# Substitutions in a nanobody designed against an Erysipelothrix MmcQ/YjbR protein

The starting design was a 121-residue nanobody, modelled against a largely helical face of an MmcQ/YjbR family DNA-binding protein from Erysipelothrix.

Target sequence: MKPEKIKQVCLQNKGTVYDFKEEWNAERALVGGKMYLMMGTNKEGDPIVTVKAEPSEGARYREMYPGIITEGYYMNKVHWISIRMDKEVDETLIETLINESYELIFKSLTKKMQTEIK

Starting nanobody: QVQLVESGGGSVQAGGSLRLSCAASGVTSGIIAMGWFRQAPGKQREFVAAITVSLGATYYADSVKGRFTITRDNAKNTMYLQMDSLKPEDTAVYYCNALQRLSPRSLRFYWGQGTQVTVSS

The two are predicted to dock like this:
Amino acid sequence: MKPEKIKQVCLQNKGTVYDFKEEWNAERALVGGKMYLMMGTNKEGDPIVTVKAEPSEGARYREMYPGIITEGYYMNKVHWISIRMDKEVDETLIETLINESYELIFKSLTKKMQTEIK
Amino acid sequence: QVQLVESGGGSVQAGGSLRLSCAASGVTSGIIAMGWFRQAPGKQREFVAAITVSLGATYYADSVKGRFTITRDNAKNTMYLQMDSLKPEDTAVYYCNALQRLSPRSLRFYWGQGTQVTVSS
């Protein structure tokens, strides 16, 4: 999946702010000021997208896609997963993982903020 | 909503072969990947192999590469694991697994009941 398509998937989620974090050399998607996606490279220079996942589901994704879905790079390894974008992966899986990450972060916002973003 | 039924397990001598099957039934639309995991007595469950539905990409644990082959029959929603050159270390309960995309915003995992594979020396 191309980086521009990742950005377009993010922008379809209401209230998304998409920016570049110079300190991390990474693009980010945020909702309500909280990040739900980071796109950049790992220490080896491999292209990755990092998203939030429920811990038990994140563990299962890592088991089923070995070497493609890994523990979150520079993030809490229990709650975040990284997806290798240089590997051939079903684009519908990547899109769904992005949208699940958005929902997890959106649900963590105050009720007032959720209503305002609606 | 998805039921997975494994078959083809059994006992075989070291160096022998077995073929496992996993049939998916119920509301099977949206299954995007299937795989095999195994658990030996006193050990944690470990990944064995996986296959993606759309791309047909296959992945293998290092311990089974070159000996095991995963395939899928799209028309029957059935996945197979051909296990050749079996070793006593392959003795385990083998579990079928599936990942289903329920909607553009939701995924779900399913597990079978398991089938015993016993490899004797």

Numbering is sequential along each chain and follows no antibody scheme. The nanobody's CDR3 lay across two helical stretches, around target Y61 and T96. CDR1 touched target L93, CDR2 reached neighboring loops, and framework residues F37, R45 and F47 covered target E63, M64 and P66. All structures and outcomes here are computed predictions, unverified by measurement.

Each step modified the baseline, meaning the best design up to that point.

## 1. G35->P

In CDR1, G35 only grazed target M64. Far weaker binding was computed for G35->P. The variant could not be placed reliably, perhaps because proline distorted the strand supporting the loop.

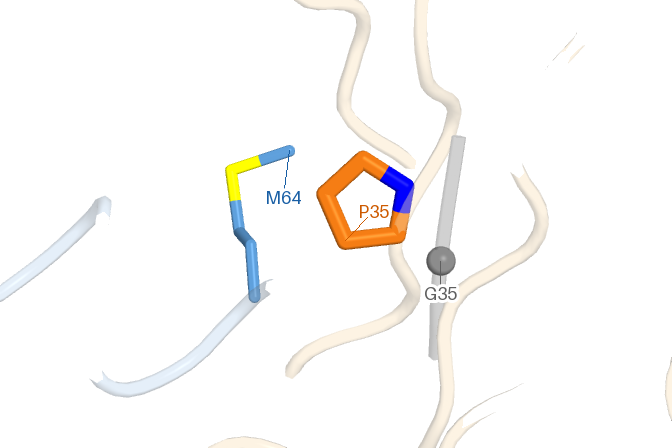
G35->P is shown near target M64, with the old side chain gray, the new one orange and target residues blue. In every panel, a dashed line is a polar contact in that particular model; the description keeps to bonds found in a majority of the models.

## 2. L107->G

L107 of CDR3 nestled among target Y61, L93, T96 and L97 and made a backbone hydrogen bond to target E100. When the binder was modified through L107->G, its predicted affinity fell sharply. No dependable complex emerged. Removing the leucine probably left a largely hydrophobic patch unfilled.

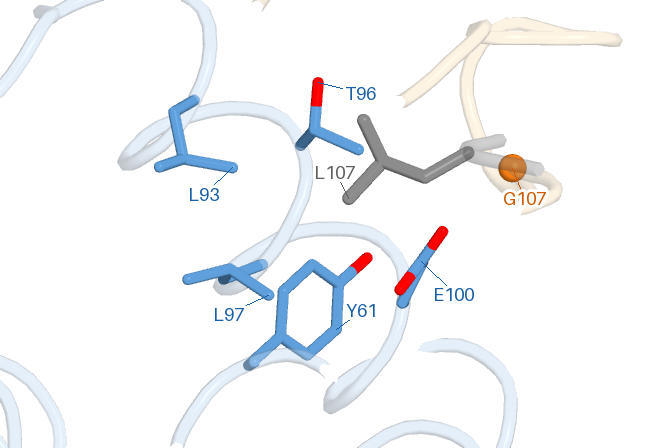
L107->G is shown with target Y61, L93, T96, L97 and E100.

## 3. S106->G

S106 of CDR3 lightly brushed target T96 and E100. Under S106->G, modelled binding was far worse, and the binder's position became uncertain. Such marginal contacts hardly explain the loss; glycine may have made the loop too flexible.

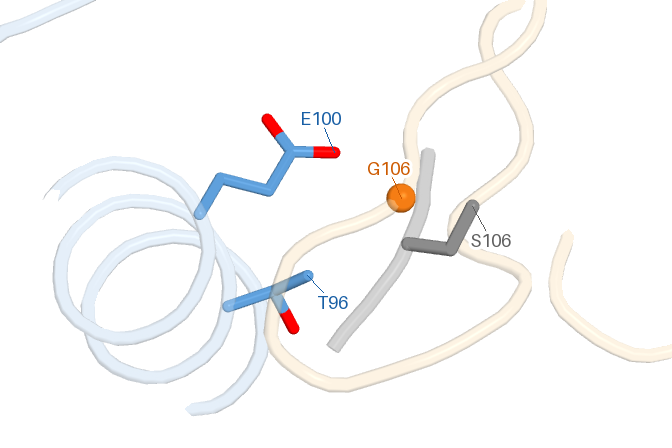
S106->G is overlaid on the earlier pose, beside target T96 and E100.

## 4. S103->N

S103 of CDR3 made only glancing contact with target T96. Binding was examined for S103->N, and the prediction was a gain over the baseline. Asparagine remained equally peripheral, but binder L107 gained packing against target E100, suggesting a subtle adjustment of the loop. The substitution was carried forward.

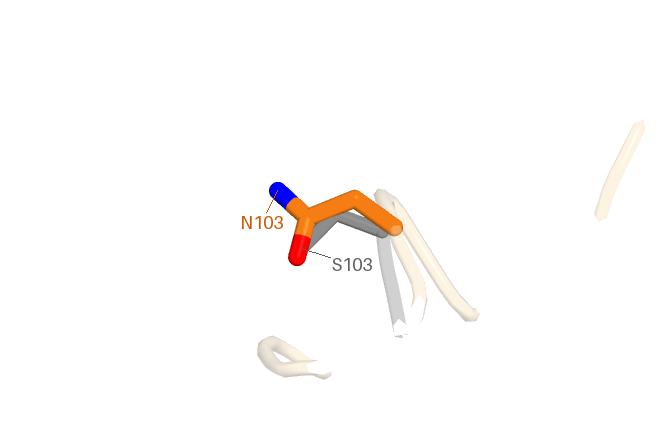
S103->N is shown with no target residue close enough to draw.

## 5. L99->Y

In the baseline, L99 of CDR3 rested against target Y61. The L99->Y variant was predicted to be a far weaker binder. It found no well-defined position, possibly because tyrosine's bulky ring and polar hydroxyl did not fit a space suited to leucine.

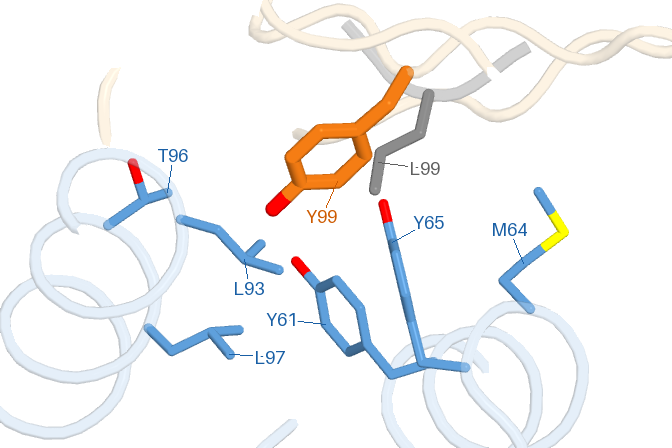
L99->Y is shown with target Y61, M64, Y65, L93, T96 and L97.

## 6. A33->V + R105->Y

A33 of CDR1 skimmed target M64 and Y65. R105 of CDR3 hydrogen-bonded to target N13, lay against target N99 and E103, and formed a salt bridge with the latter. With A33->V + R105->Y, affinity was expected to decrease greatly. The new contacts could not be trusted. Tyrosine cannot form the salt bridge, a plausible cause, although this step did not separate the substitutions.

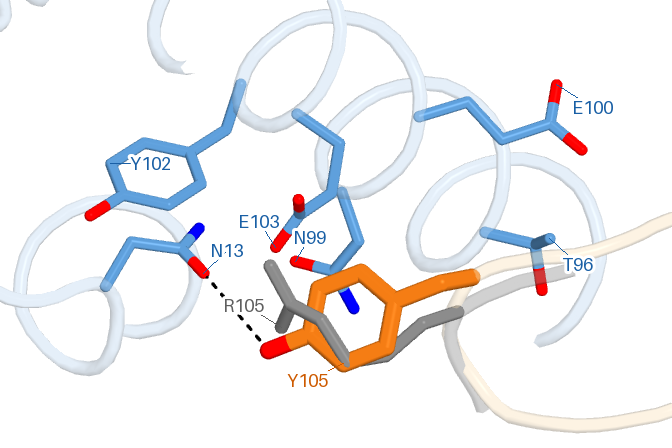
R105->Y is shown with target N13, N99, E103 and their neighbors.

## 7. N97->I + L99->V

Within CDR3, N97 contacted target M64 and L99 contacted target Y61. The computation for N97->I + L99->V gave much weaker binding, without a settled arrangement. Two beta-branched side chains may have fitted poorly, or the shorter valine may have left a gap; neither could be blamed individually.

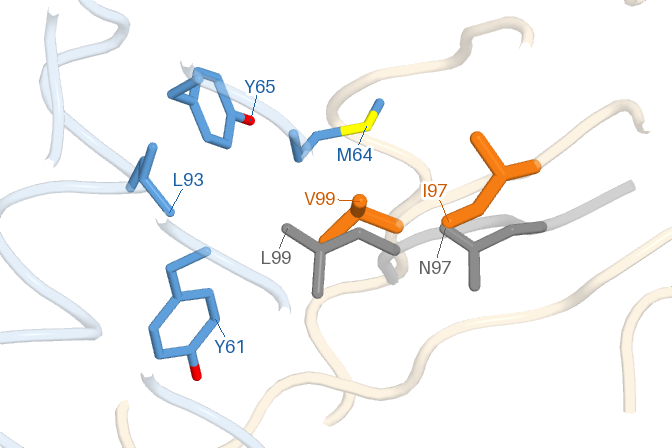
N97->I + L99->V is shown with target Y61, M64, Y65 and L93.

## 8. R101->D

R101 of CDR3 leaned on target T92 and hydrogen-bonded to target T96. Once the binder carried R101->D, its predicted affinity dropped steeply, and its placement was unreliable. Aspartate was probably too short to preserve those contacts, and its negative charge may have suited this acidic surface poorly.

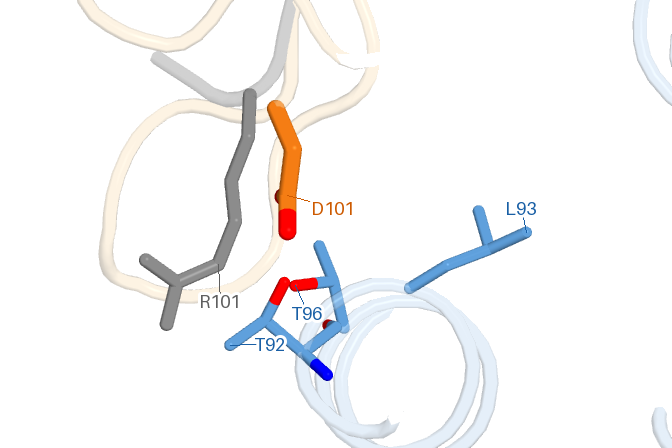
R101->D is overlaid on the earlier pose, beside target T92, L93 and T96.

## 9. G30->S + R108->K

Neither G30 of CDR1 nor R108 of CDR3 touched the target consistently. Under G30->S + R108->K, predicted binding was better. The new residues also lacked persistent contacts, so the interface offered no explanation, and credit could not be divided. Both substitutions entered the baseline.

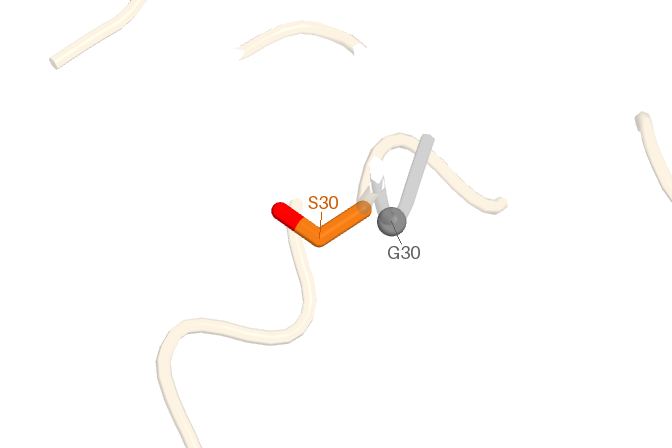
G30->S is shown with no target residue near enough to include.

## 10. R105->N

R105 engaged target N13, N99 and E103. When binding was examined for R105->N, the computed result was a large loss relative to the baseline. Asparagine retained only the packing against target N99. The hydrogen bond and salt bridge disappeared, suggesting that arginine's reach and positive charge mattered here.

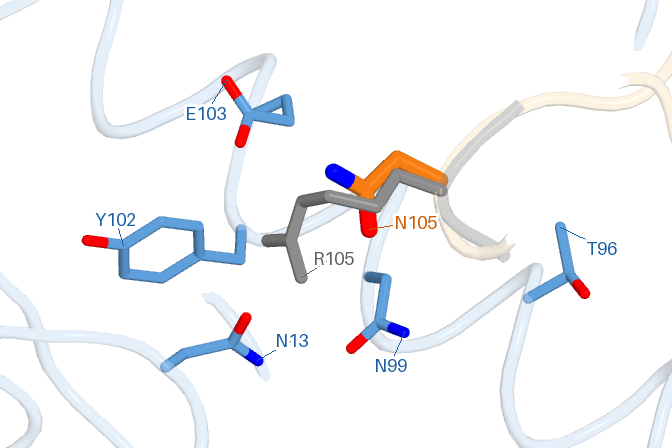
R105->N is shown with target N13, T96, N99, Y102 and E103.

## 11. N97->Y

In this baseline, binder N97 only just reached target M64. The N97->Y variant was modelled as a much weaker binder. Y97 and binder L99 both settled against target M64, binder Y59 met target Y65, and binder R45 gained a salt bridge to target E63. However, framework F37 and W111 lost contact with target R60. The larger ring may have shifted the framework, costing more than the added contacts repaid.

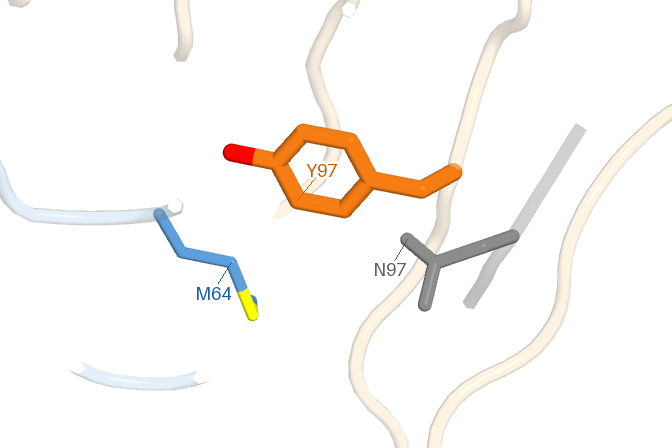
N97->Y is shown beside target M64.

## 12. A33->L

Binder A33 had faint contact with target M64 and Y65. With A33->L, affinity was expected to stay about the same. Leucine pressed against both residues, but T52 of CDR2 lost its contact with target Y65, so the changes may have cancelled. The baseline kept alanine.

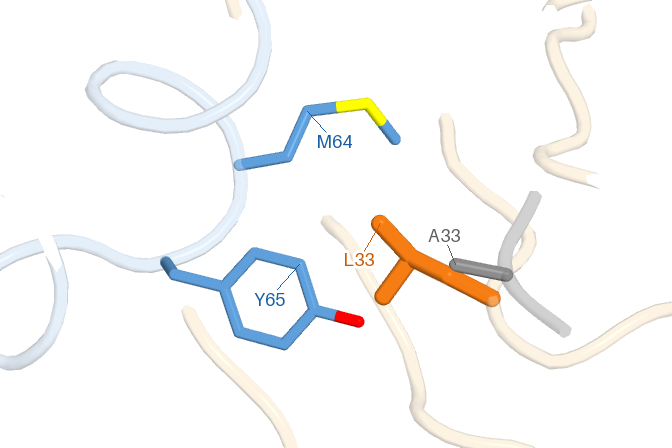
A33->L is shown beside target M64 and Y65.

## 13. F109->Y

F109 of CDR3 sat among target E57, R60, Y61 and M64. Far weaker binding was computed for F109->Y, and no convincing complex formed. Tyrosine adds only a hydroxyl, which may have lacked room or a hydrogen-bonding partner.

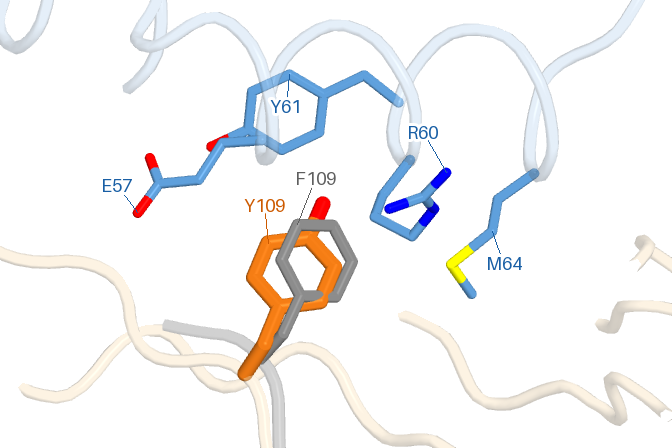
F109->Y is overlaid on the earlier pose, among target E57, R60, Y61 and M64.

## 14. Q100->L

Q100 of CDR3 had no lasting contact with the target. The binder was modified through Q100->L, and its predicted affinity rose. Leucine made no regular contact either, leaving the gain unexplained, although it may have stabilized the loop. The substitution joined the baseline.

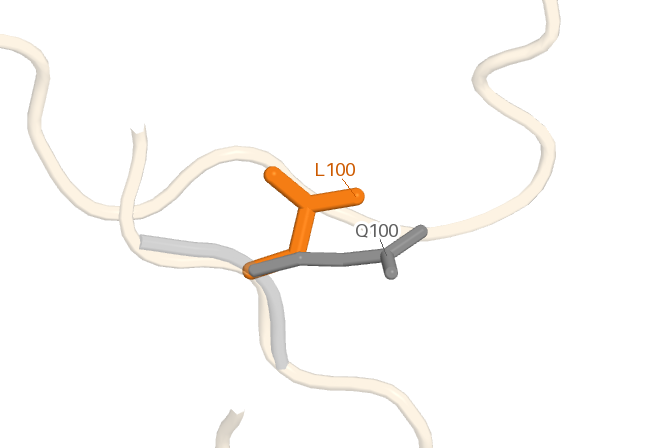
Q100->L is shown with no target residue within drawing range.

## 15. S106->N

Binder S106 still lay at the fringe of target T96 and E100. Under S106->N, predicted binding was worse. Asparagine kept the same light contacts, which gave no explanation. Since glycine had also lost, serine may have offered a useful combination of small size and backbone restraint.

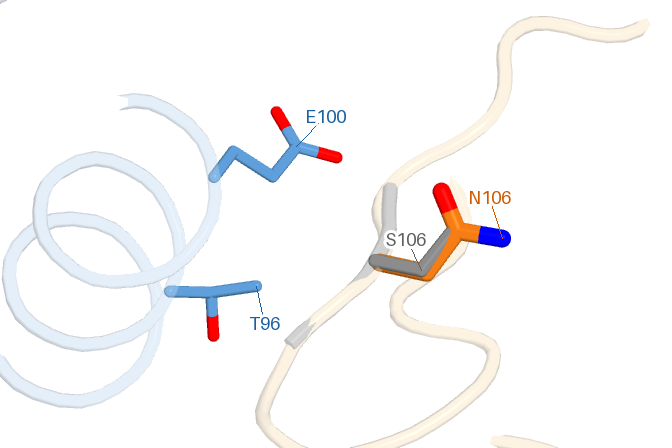
S106->N is shown beside target T96 and E100.

## 16. P104->S + F109->H

In CDR3, P104 made a backbone hydrogen bond to target N99, while F109 touched target E57, R60, Y61 and M64. Binding was examined for P104->S + F109->H, and the prediction was a loss relative to the baseline. Serine preserved the hydrogen bond, whereas histidine contacted only target R60 and Y61. The smaller, more polar ring may have packed less well, but losing proline's rigidity could also have contributed.

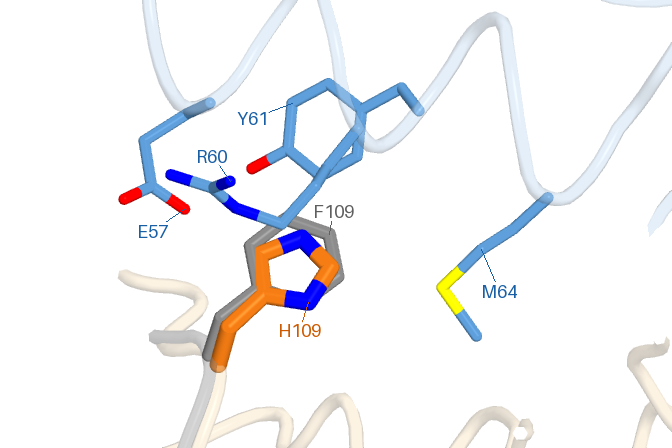
F109->H is shown with target E57, R60, Y61 and M64.

## The final design and what the target favors

The best design carried G30->S + Q100->L + S103->N + R108->K. It was predicted to bind far better than the starting nanobody, with a confidently modelled interface.

Final nanobody: QVQLVESGGGSVQAGGSLRLSCAASGVTSSIIAMGWFRQAPGKQREFVAAITVSLGATYYADSVKGRFTITRDNAKNTMYLQMDSLKPEDTAVYYCNALLRLNPRSLKFYWGQGTQVTVSS

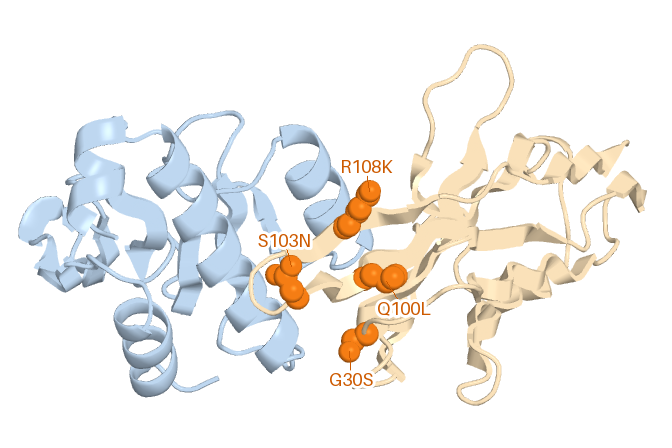
The final complex shows the target in pale blue, the binder in pale orange and the substituted side chains as orange spheres.

The predictions favored keeping a hydrophobic center in CDR3: leucine at 107 against target Y61, L93 and L97, leucine at 99 against target Y61, and phenylalanine at 109 against target E57, R60, Y61 and M64. Beside it, they favored long, positive side chains, with binder R101 reaching target T96 and binder R105 reaching target N13 and E103. Framework F37 and W111 against target R60 also appeared worth preserving.

On the binder, the predictions argued against proline at 35, tyrosine at 97, 99 or 109, glycine at 106 or 107, asparagine at 106, and short neutral or acidic replacements for the contacting arginines. Position 33 tolerated leucine without benefit. Every predicted gain came from positions with little or no target contact, while the main contacting side chains stayed unchanged.